The starting design is a 72-residue, two-helix minibinder modelled against a MarR-family DNA-binding transcriptional regulator from Clostridia, or possibly one domain of it.

Target sequence: MKITAMELEQEVYRFADSIKDLLSPEIWENILLDCSKNEMFVLWLLYRQKEANMSQIAEYIHVPLNTATGIIARMEKRALVIRERSTEDKRIVTIQLAEQGMAQMQAAIREFSYYGTQVYEAFTEEEMELFYRMIQKLMEIMRQERKTDTGKPKIKKITIE

Starting binder sequence: QDDARTLAYLILSALGSFAAYLYAERAFKRIAEDGGGGDEEEEEEVEEALVSTFERTISNLFDLYDHLYDDQ

Here is the predicted structure of the unmutated complex.
Amino acid sequence: MKITAMELEQEVYRFADSIKDLLSPEIWENILLDCSKNEMFVLWLLYRQKEANMSQIAEYIHVPLNTATGIIARMEKRALVIRERSTEDKRIVTIQLAEQGMAQMQAAIREFSYYGTQVYEAFTEEEMELFYRMIQKLMEIMRQERKTDTGKPKIKKITIE
Amino acid sequence: QDDARTLAYLILSALGSFAAYLYAERAFKRIAEDGGGGDEEEEEEVEEALVSTFERTISNLFDLYDHLYDDQ
């Protein structure tokens, strides 16, 4: 059975509409919050490392230093981050998560884990492996210019670029 | 059109990175249930995979959300 390019295009839009119907704005806010991508990754960095200086932040999110300074200033105003003496070297001041920033990261991780558990319990390991391989193959077909790591289902080969 | 292709790519990217994350999480749980008495290199690789697939999934979700709900 053949599908025309127009029919395939319409199926993509139908699938996107289904995603919008199934995933309410509230669910998106629980995962992504009122944070920009850069702000979310600052929170993530500080969550993993506990602290970072401005240069480390700028490098991690790939922005100039003065841009990172502006982002941090805005996050400070929202009480997401604070400046404190380093736990490793009390002579220096670093950027660290404030209580509200920690709460936001914990909420995002909690939501991520909830859906992960639901999927994990609904599917067998064989089904998940097949799904993973099918998705990687489709992405490779769609992405002409990039060669990602292979779609091998082993843990040591699950690095996706 | 190119817009539909972009949307399909964003959807597949989000699904693919999430699937990779779930695979890493299963491996992590297996190691934890075995008491972690195994290969230190395998544990480190699993942890790196967990972190990287989480980061990739979050990035893909932002891109998908922006495309679905944004922004004329």

Binder helix 1 lays mostly nonpolar side chains along target helices bearing Y13, A16, F131 and M139. Helix 2 covers target W28, L32, M40, F41 and W44, and both helices meet target F112. All structures and binding effects here come from computation rather than measurement. Each variant is built on the best design so far, called the parent sequence.

## Variant 1: Y23F+E25N+E55M

Binder Y23 has no steady contact and E25 grazes target G16, while E55 hydrogen-bonds to target W44 and Y60 and forms a salt bridge with R48. The variant's predicted affinity comes out far behind that of the parent sequence. No reliable pose emerges. Methionine cannot reproduce the glutamate's polar network, the likeliest cause among the three changes.

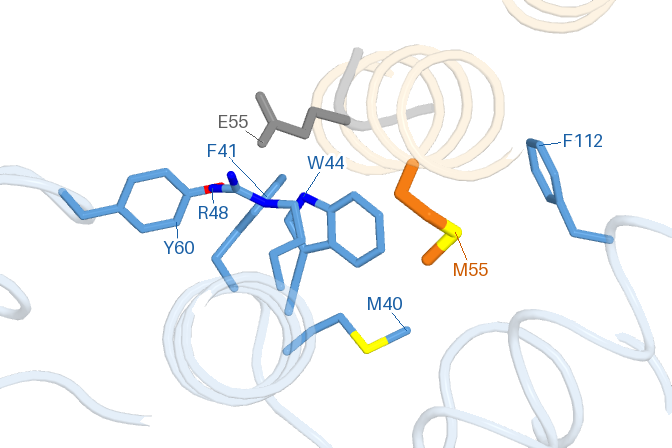
E55M overlaid on the earlier pose, with the old side chain gray, the new one orange and target residues, including W44, R48 and Y60, blue. Here and below, any dashes link polar atoms that lie close in one sampled model; the discussion ignores those that don't recur across predictions.

## Variant 2: A4E+S59Q+L61F

Binder A4 rests against target E9 and Y13, S59 against F41, and L61 against W28. Checked in silico, the combination looks like a downgrade. Its placement is uncertain, though repulsion from target E9 or crowding by the larger side chains could be responsible.

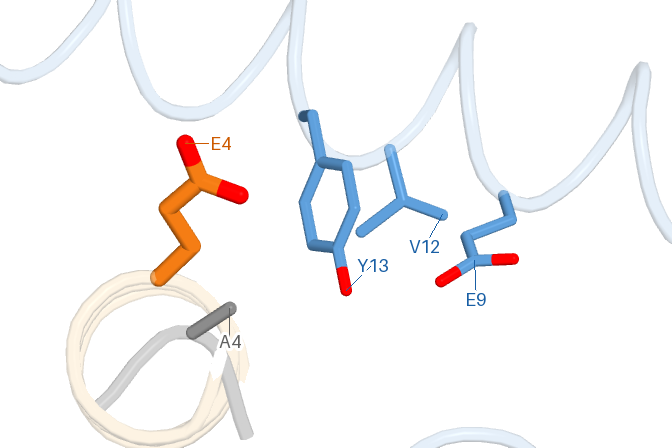
A4E beside target E9, V12 and Y13.

## Variant 3: A20W+F54H

Binder A20 only brushes target Y132, whereas F54 lies against target W44 and F112. With the parent sequence as the baseline, the pair sharply lowers predicted affinity. The binder cannot be placed with confidence. Histidine may be too polar for this aromatic patch, and the bulky tryptophan may also interfere.

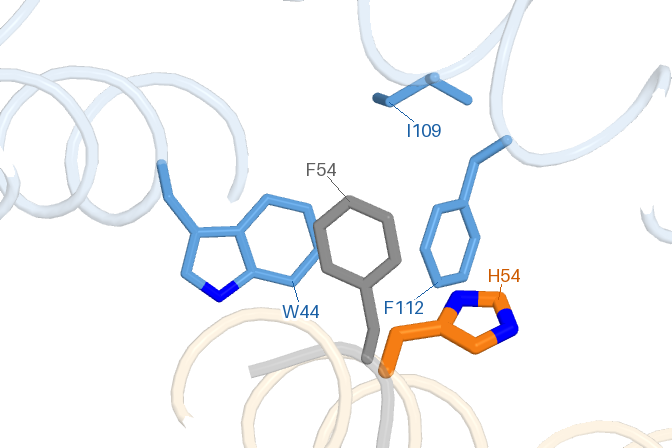
F54H overlaid on the earlier pose, with target W44, I109 and F112.

## Variant 4: A4L+E45D+T53A

Of these binder residues, only A4 steadily touches the target, at E9 and Y13. Judged against the parent sequence, the variant confers essentially no change in modelled binding and is not kept. L4 retains target Y13, while D45 and A53 make no steady contact, suggesting some tolerance at these positions.

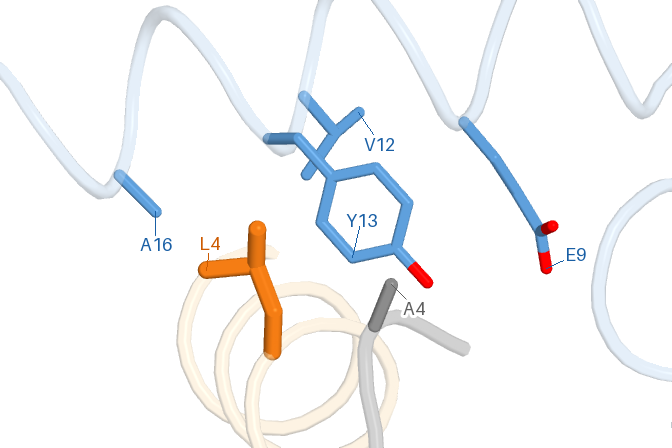
A4L near target E9, V12, Y13 and A16.

## Variant 5: R5Y+G16K+A19L

In helix 1, R5 skims target M142 and Q144, G16 scarcely reaches the surface around target I135, and A19 contacts target F131 and Y132. Computed affinity comes out ahead, and this variant becomes the parent sequence.

Binder Y5 lies against target M142 and R146 and hydrogen-bonds to the M142 backbone. K16 stretches across target Y132, I135, Q136 and M139, despite the like charge of nearby R143, and L19 keeps the alanine's partners. Fuller coverage of this target helix probably explains the gain, although no single change can be credited.

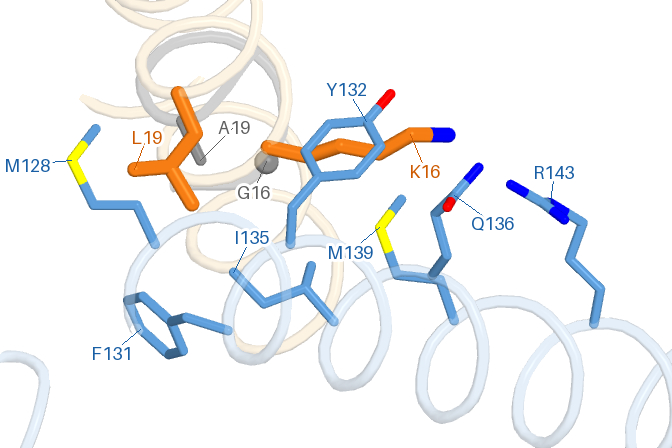
G16K+A19L with target F131, Y132, I135, Q136, M139 and R143.

## Variant 6: S13L+V51I

Binder S13 makes marginal contact with target M139, and V51 sits against target W44 and R48. In silico, the pair looks like an upgrade, and both changes are carried forward. L13 now rests on M139, while I51 keeps the valine's partners. Both add nonpolar bulk, which plausibly buries more target surface.

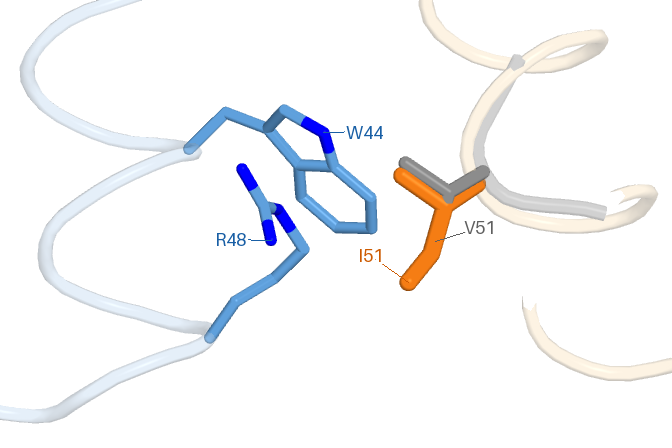
V51I beside target W44 and R48.

## Variant 7: Y5N+I58M

Binder Y5 contacts target Y13, M142 and R146, and I58 contacts target F41 and F112. Relative to the parent sequence, these changes greatly lower expected affinity. N5 hardly reaches M142, M58 trades F41 for M40, and binder D2 loses its salt bridge to target R146. Losing either the aromatic ring or the branched shape of isoleucine could loosen the fit.

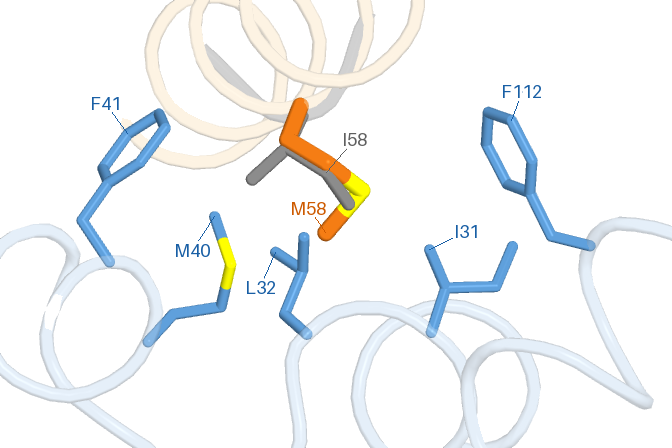
I58M among target M40, F41 and F112.

## Variant 8: I11L+I58A+F62L

Binder I11 touches target A16 and I19, I58 touches F41 and F112, and F62 nestles among target L32, C35, S36, K37 and M40. Compared with the parent sequence, the variant confers greatly diminished binding in the model. No dependable pose results. Shrinking two neighbouring side chains on helix 2 probably leaves the interface underfilled.

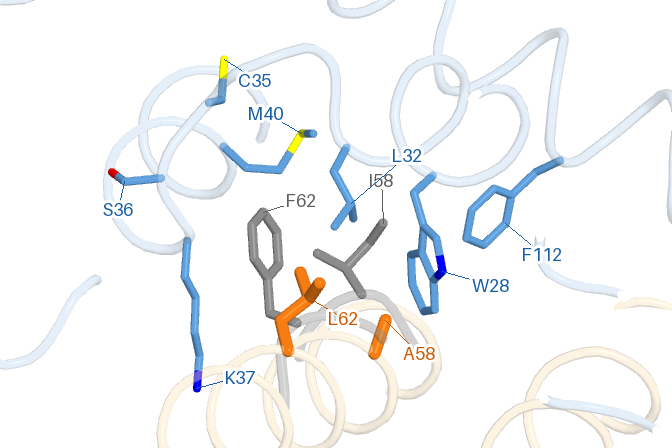
I58A+F62L overlaid on the earlier pose, with target L32, K37, M40 and F112.

## Variant 9: F18L+F62M

Binder F18 lies against target F112 and Y115, and F62 occupies the site between target L32 and M40. Predicted affinity falls far behind that of the parent sequence. L18 has no steady contact, whereas M62 keeps every partner except target C35. This points toward the missing ring at position 18, without excluding a cost at 62.

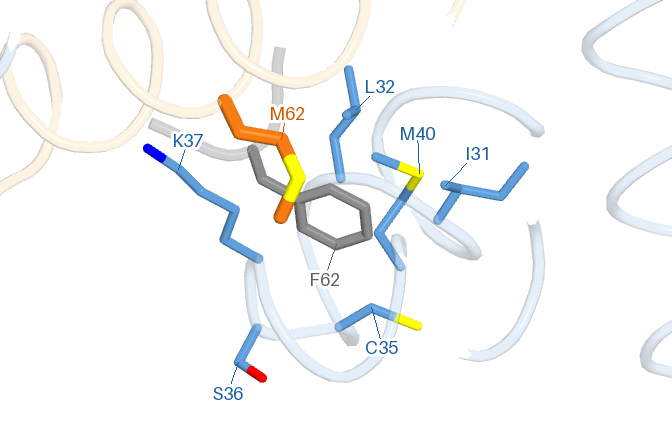
F62M with target L32, C35, S36, K37 and M40.

## Variant 10: F18Y+L19A

Binder F18 meets target F112 and Y115, while L19 meets target F131 and Y132. Checked computationally, the pair looks like a large downgrade. Y18 hydrogen-bonds to the target backbone at F112 and G116, A19 only grazes Y132, and the binder shifts. Accommodating the hydroxyl may displace helix 1, while alanine gives up the leucine's packing.

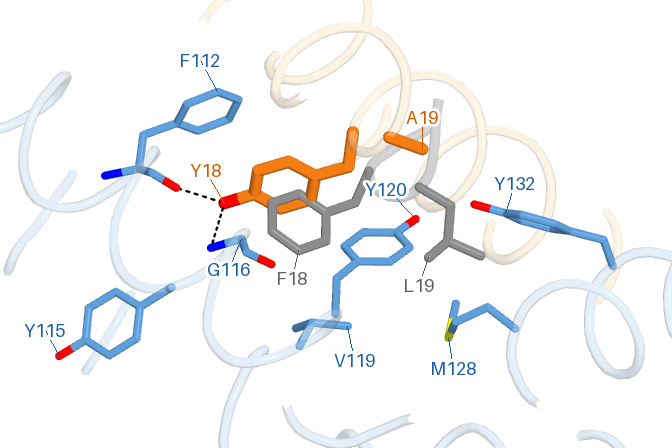
F18Y+L19A with target F112, Y115, G116 and Y132.

## Variant 11: Y9I+Y69F

Binder Y9 touches target M139 and hydrogen-bonds to R143, and Y69 rests on target W28. Taking the parent sequence as the baseline, the pair lowers computed affinity. I9 contacts target M142 instead, and F69 touches target K20 as well as W28. The lost hydrogen bond to R143 is one plausible cause.

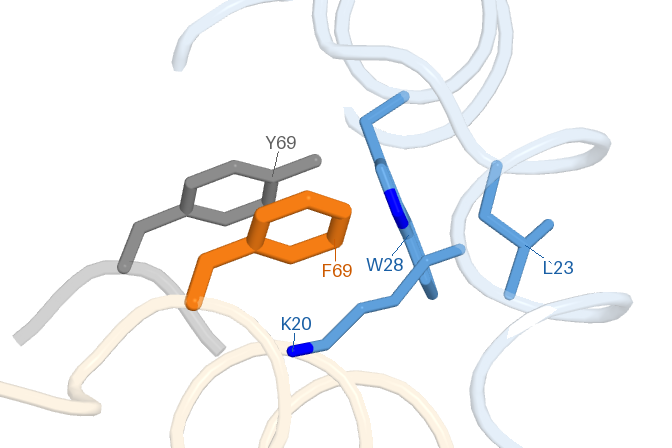
Y69F near target K20, L23 and W28.

## Variant 12: R30F+F62L

Binder R30 forms a salt bridge with target E125, and F62 sits between target L32 and M40. Judged against the parent sequence, the variant confers much weaker predicted binding. Its pose is unresolved. F62L also appears in variant 8, which suggests that leucine fills this site poorly, but removal of the salt bridge may contribute.

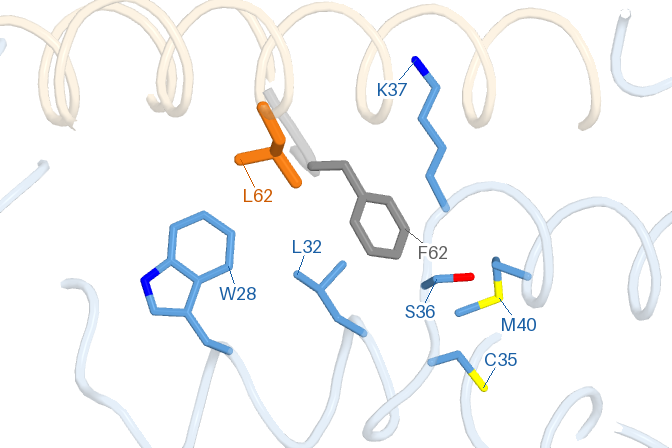
F62L overlaid on the earlier pose, with target L32, C35, S36, K37 and M40.

## Variant 13: Y21F+Y65L

Binder Y21 contacts target F112, and Y65 contacts target W28 and L32. Modelled affinity comes out behind that of the parent sequence. Both new residues keep the same partners, and although binder L64 loses touch with W28, the contacts offer no clear explanation.

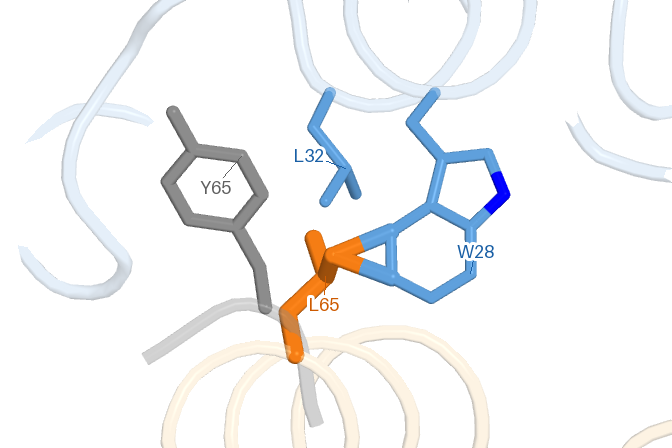
Y65L beside target W28 and L32.

## Variant 14: K16S+R30E

Binder K16 lies across target Y132, I135 and Q136, and R30 pairs with target E125. In silico, this looks like a severe downgrade. No trustworthy pose is found. Serine is probably too short to replace the lysine's packing, and glutamate may turn attraction to E125 into repulsion.

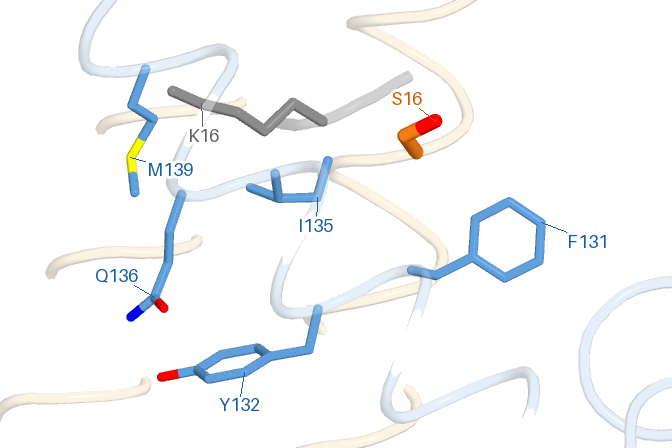
K16S with target Y132, I135, Q136 and M139.

## Variant 15: L15R+Y21F+I51L

Binder L15 touches target F15, Y21 touches target F112, and I51 touches target W44 and R48. Against the parent sequence, the combination steeply lowers predicted affinity. The bound arrangement is uncertain. Placing a charged arginine in nonpolar surroundings is the leading suspect, though it is not tested alone.

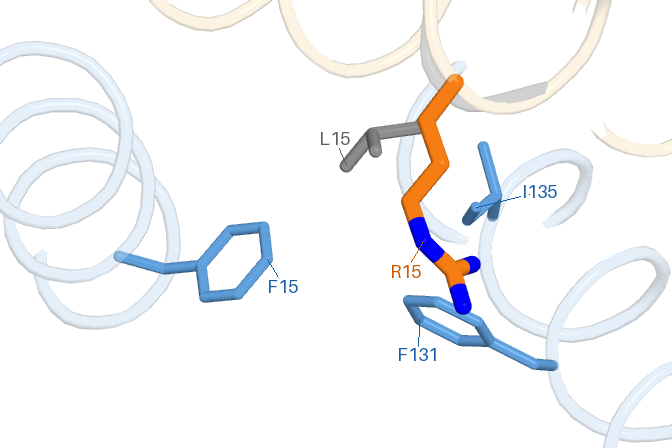
L15R overlaid on the earlier pose, with target F15, F131 and I135.

## Variant 16: L22S+Y65K

Binder L22 contacts target G116, V119, Y120 and M128, and Y65 lies on target W28 and L32. Judged against the parent sequence, the pair confers improved binding in the model and is kept. S22 retains only Y120 and K65 only W28, so the local contacts do not explain the gain. A subtle resettling may help, since binder Y5 regains its hydrogen bond to the target M142 backbone and L15 meets target I135.

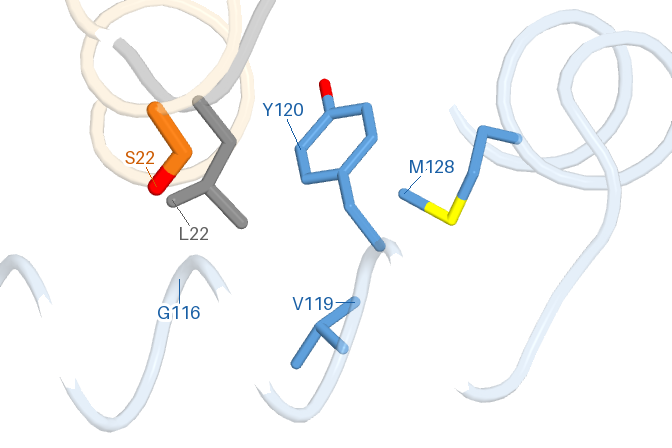
L22S near target G116, V119, Y120 and M128.

## The final design and what the target favors

The best design overall is variant 16, which carries R5Y+S13L+G16K+A19L+L22S+V51I+Y65K. It is predicted to bind far better than the starting design, with a confidently modelled interface.

Final binder sequence: QDDAYTLAYLILLALKSFLAYSYAERAFKRIAEDGGGGDEEEEEEVEEALISTFERTISNLFDLKDHLYDDQ

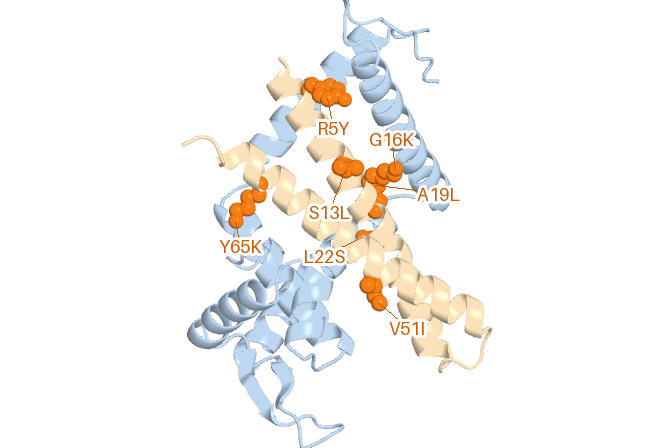
The final complex, with the target pale blue, the binder pale orange and side chains that differ from the start as orange spheres.

The predictions favor a broad nonpolar face with a few specific polar contacts. Because every variant combines changes, preferences at single positions remain inferences.

On binder helix 1, they favor tyrosine at 5 and 9, leucine at 13, 15 and 19, and a long side chain such as lysine at 16, together covering the target helix from M128 to R146. Phenylalanine at 18 suits target F112 and Y115. On helix 2, they favor isoleucine at 51 and 58 and phenylalanine at 54 around target F41, W44 and F112. Glutamate at 55 complements target R48 and Y60, and phenylalanine at 62 fills the site between target L32 and M40. Binder positions 22 and 65 accept polar residues, at least as the serine and lysine pair.

The predictions argue against shrinking binder residues 5, 16, 19, 58 or 62, putting charge at 15, adding polarity at 18 or 54, and removing the carboxylate at 55. Both variants that replace binder R30 also fare poorly, though each carries another suspect change. Preserving close packing appears more useful than adding hydrogen bonds at its expense.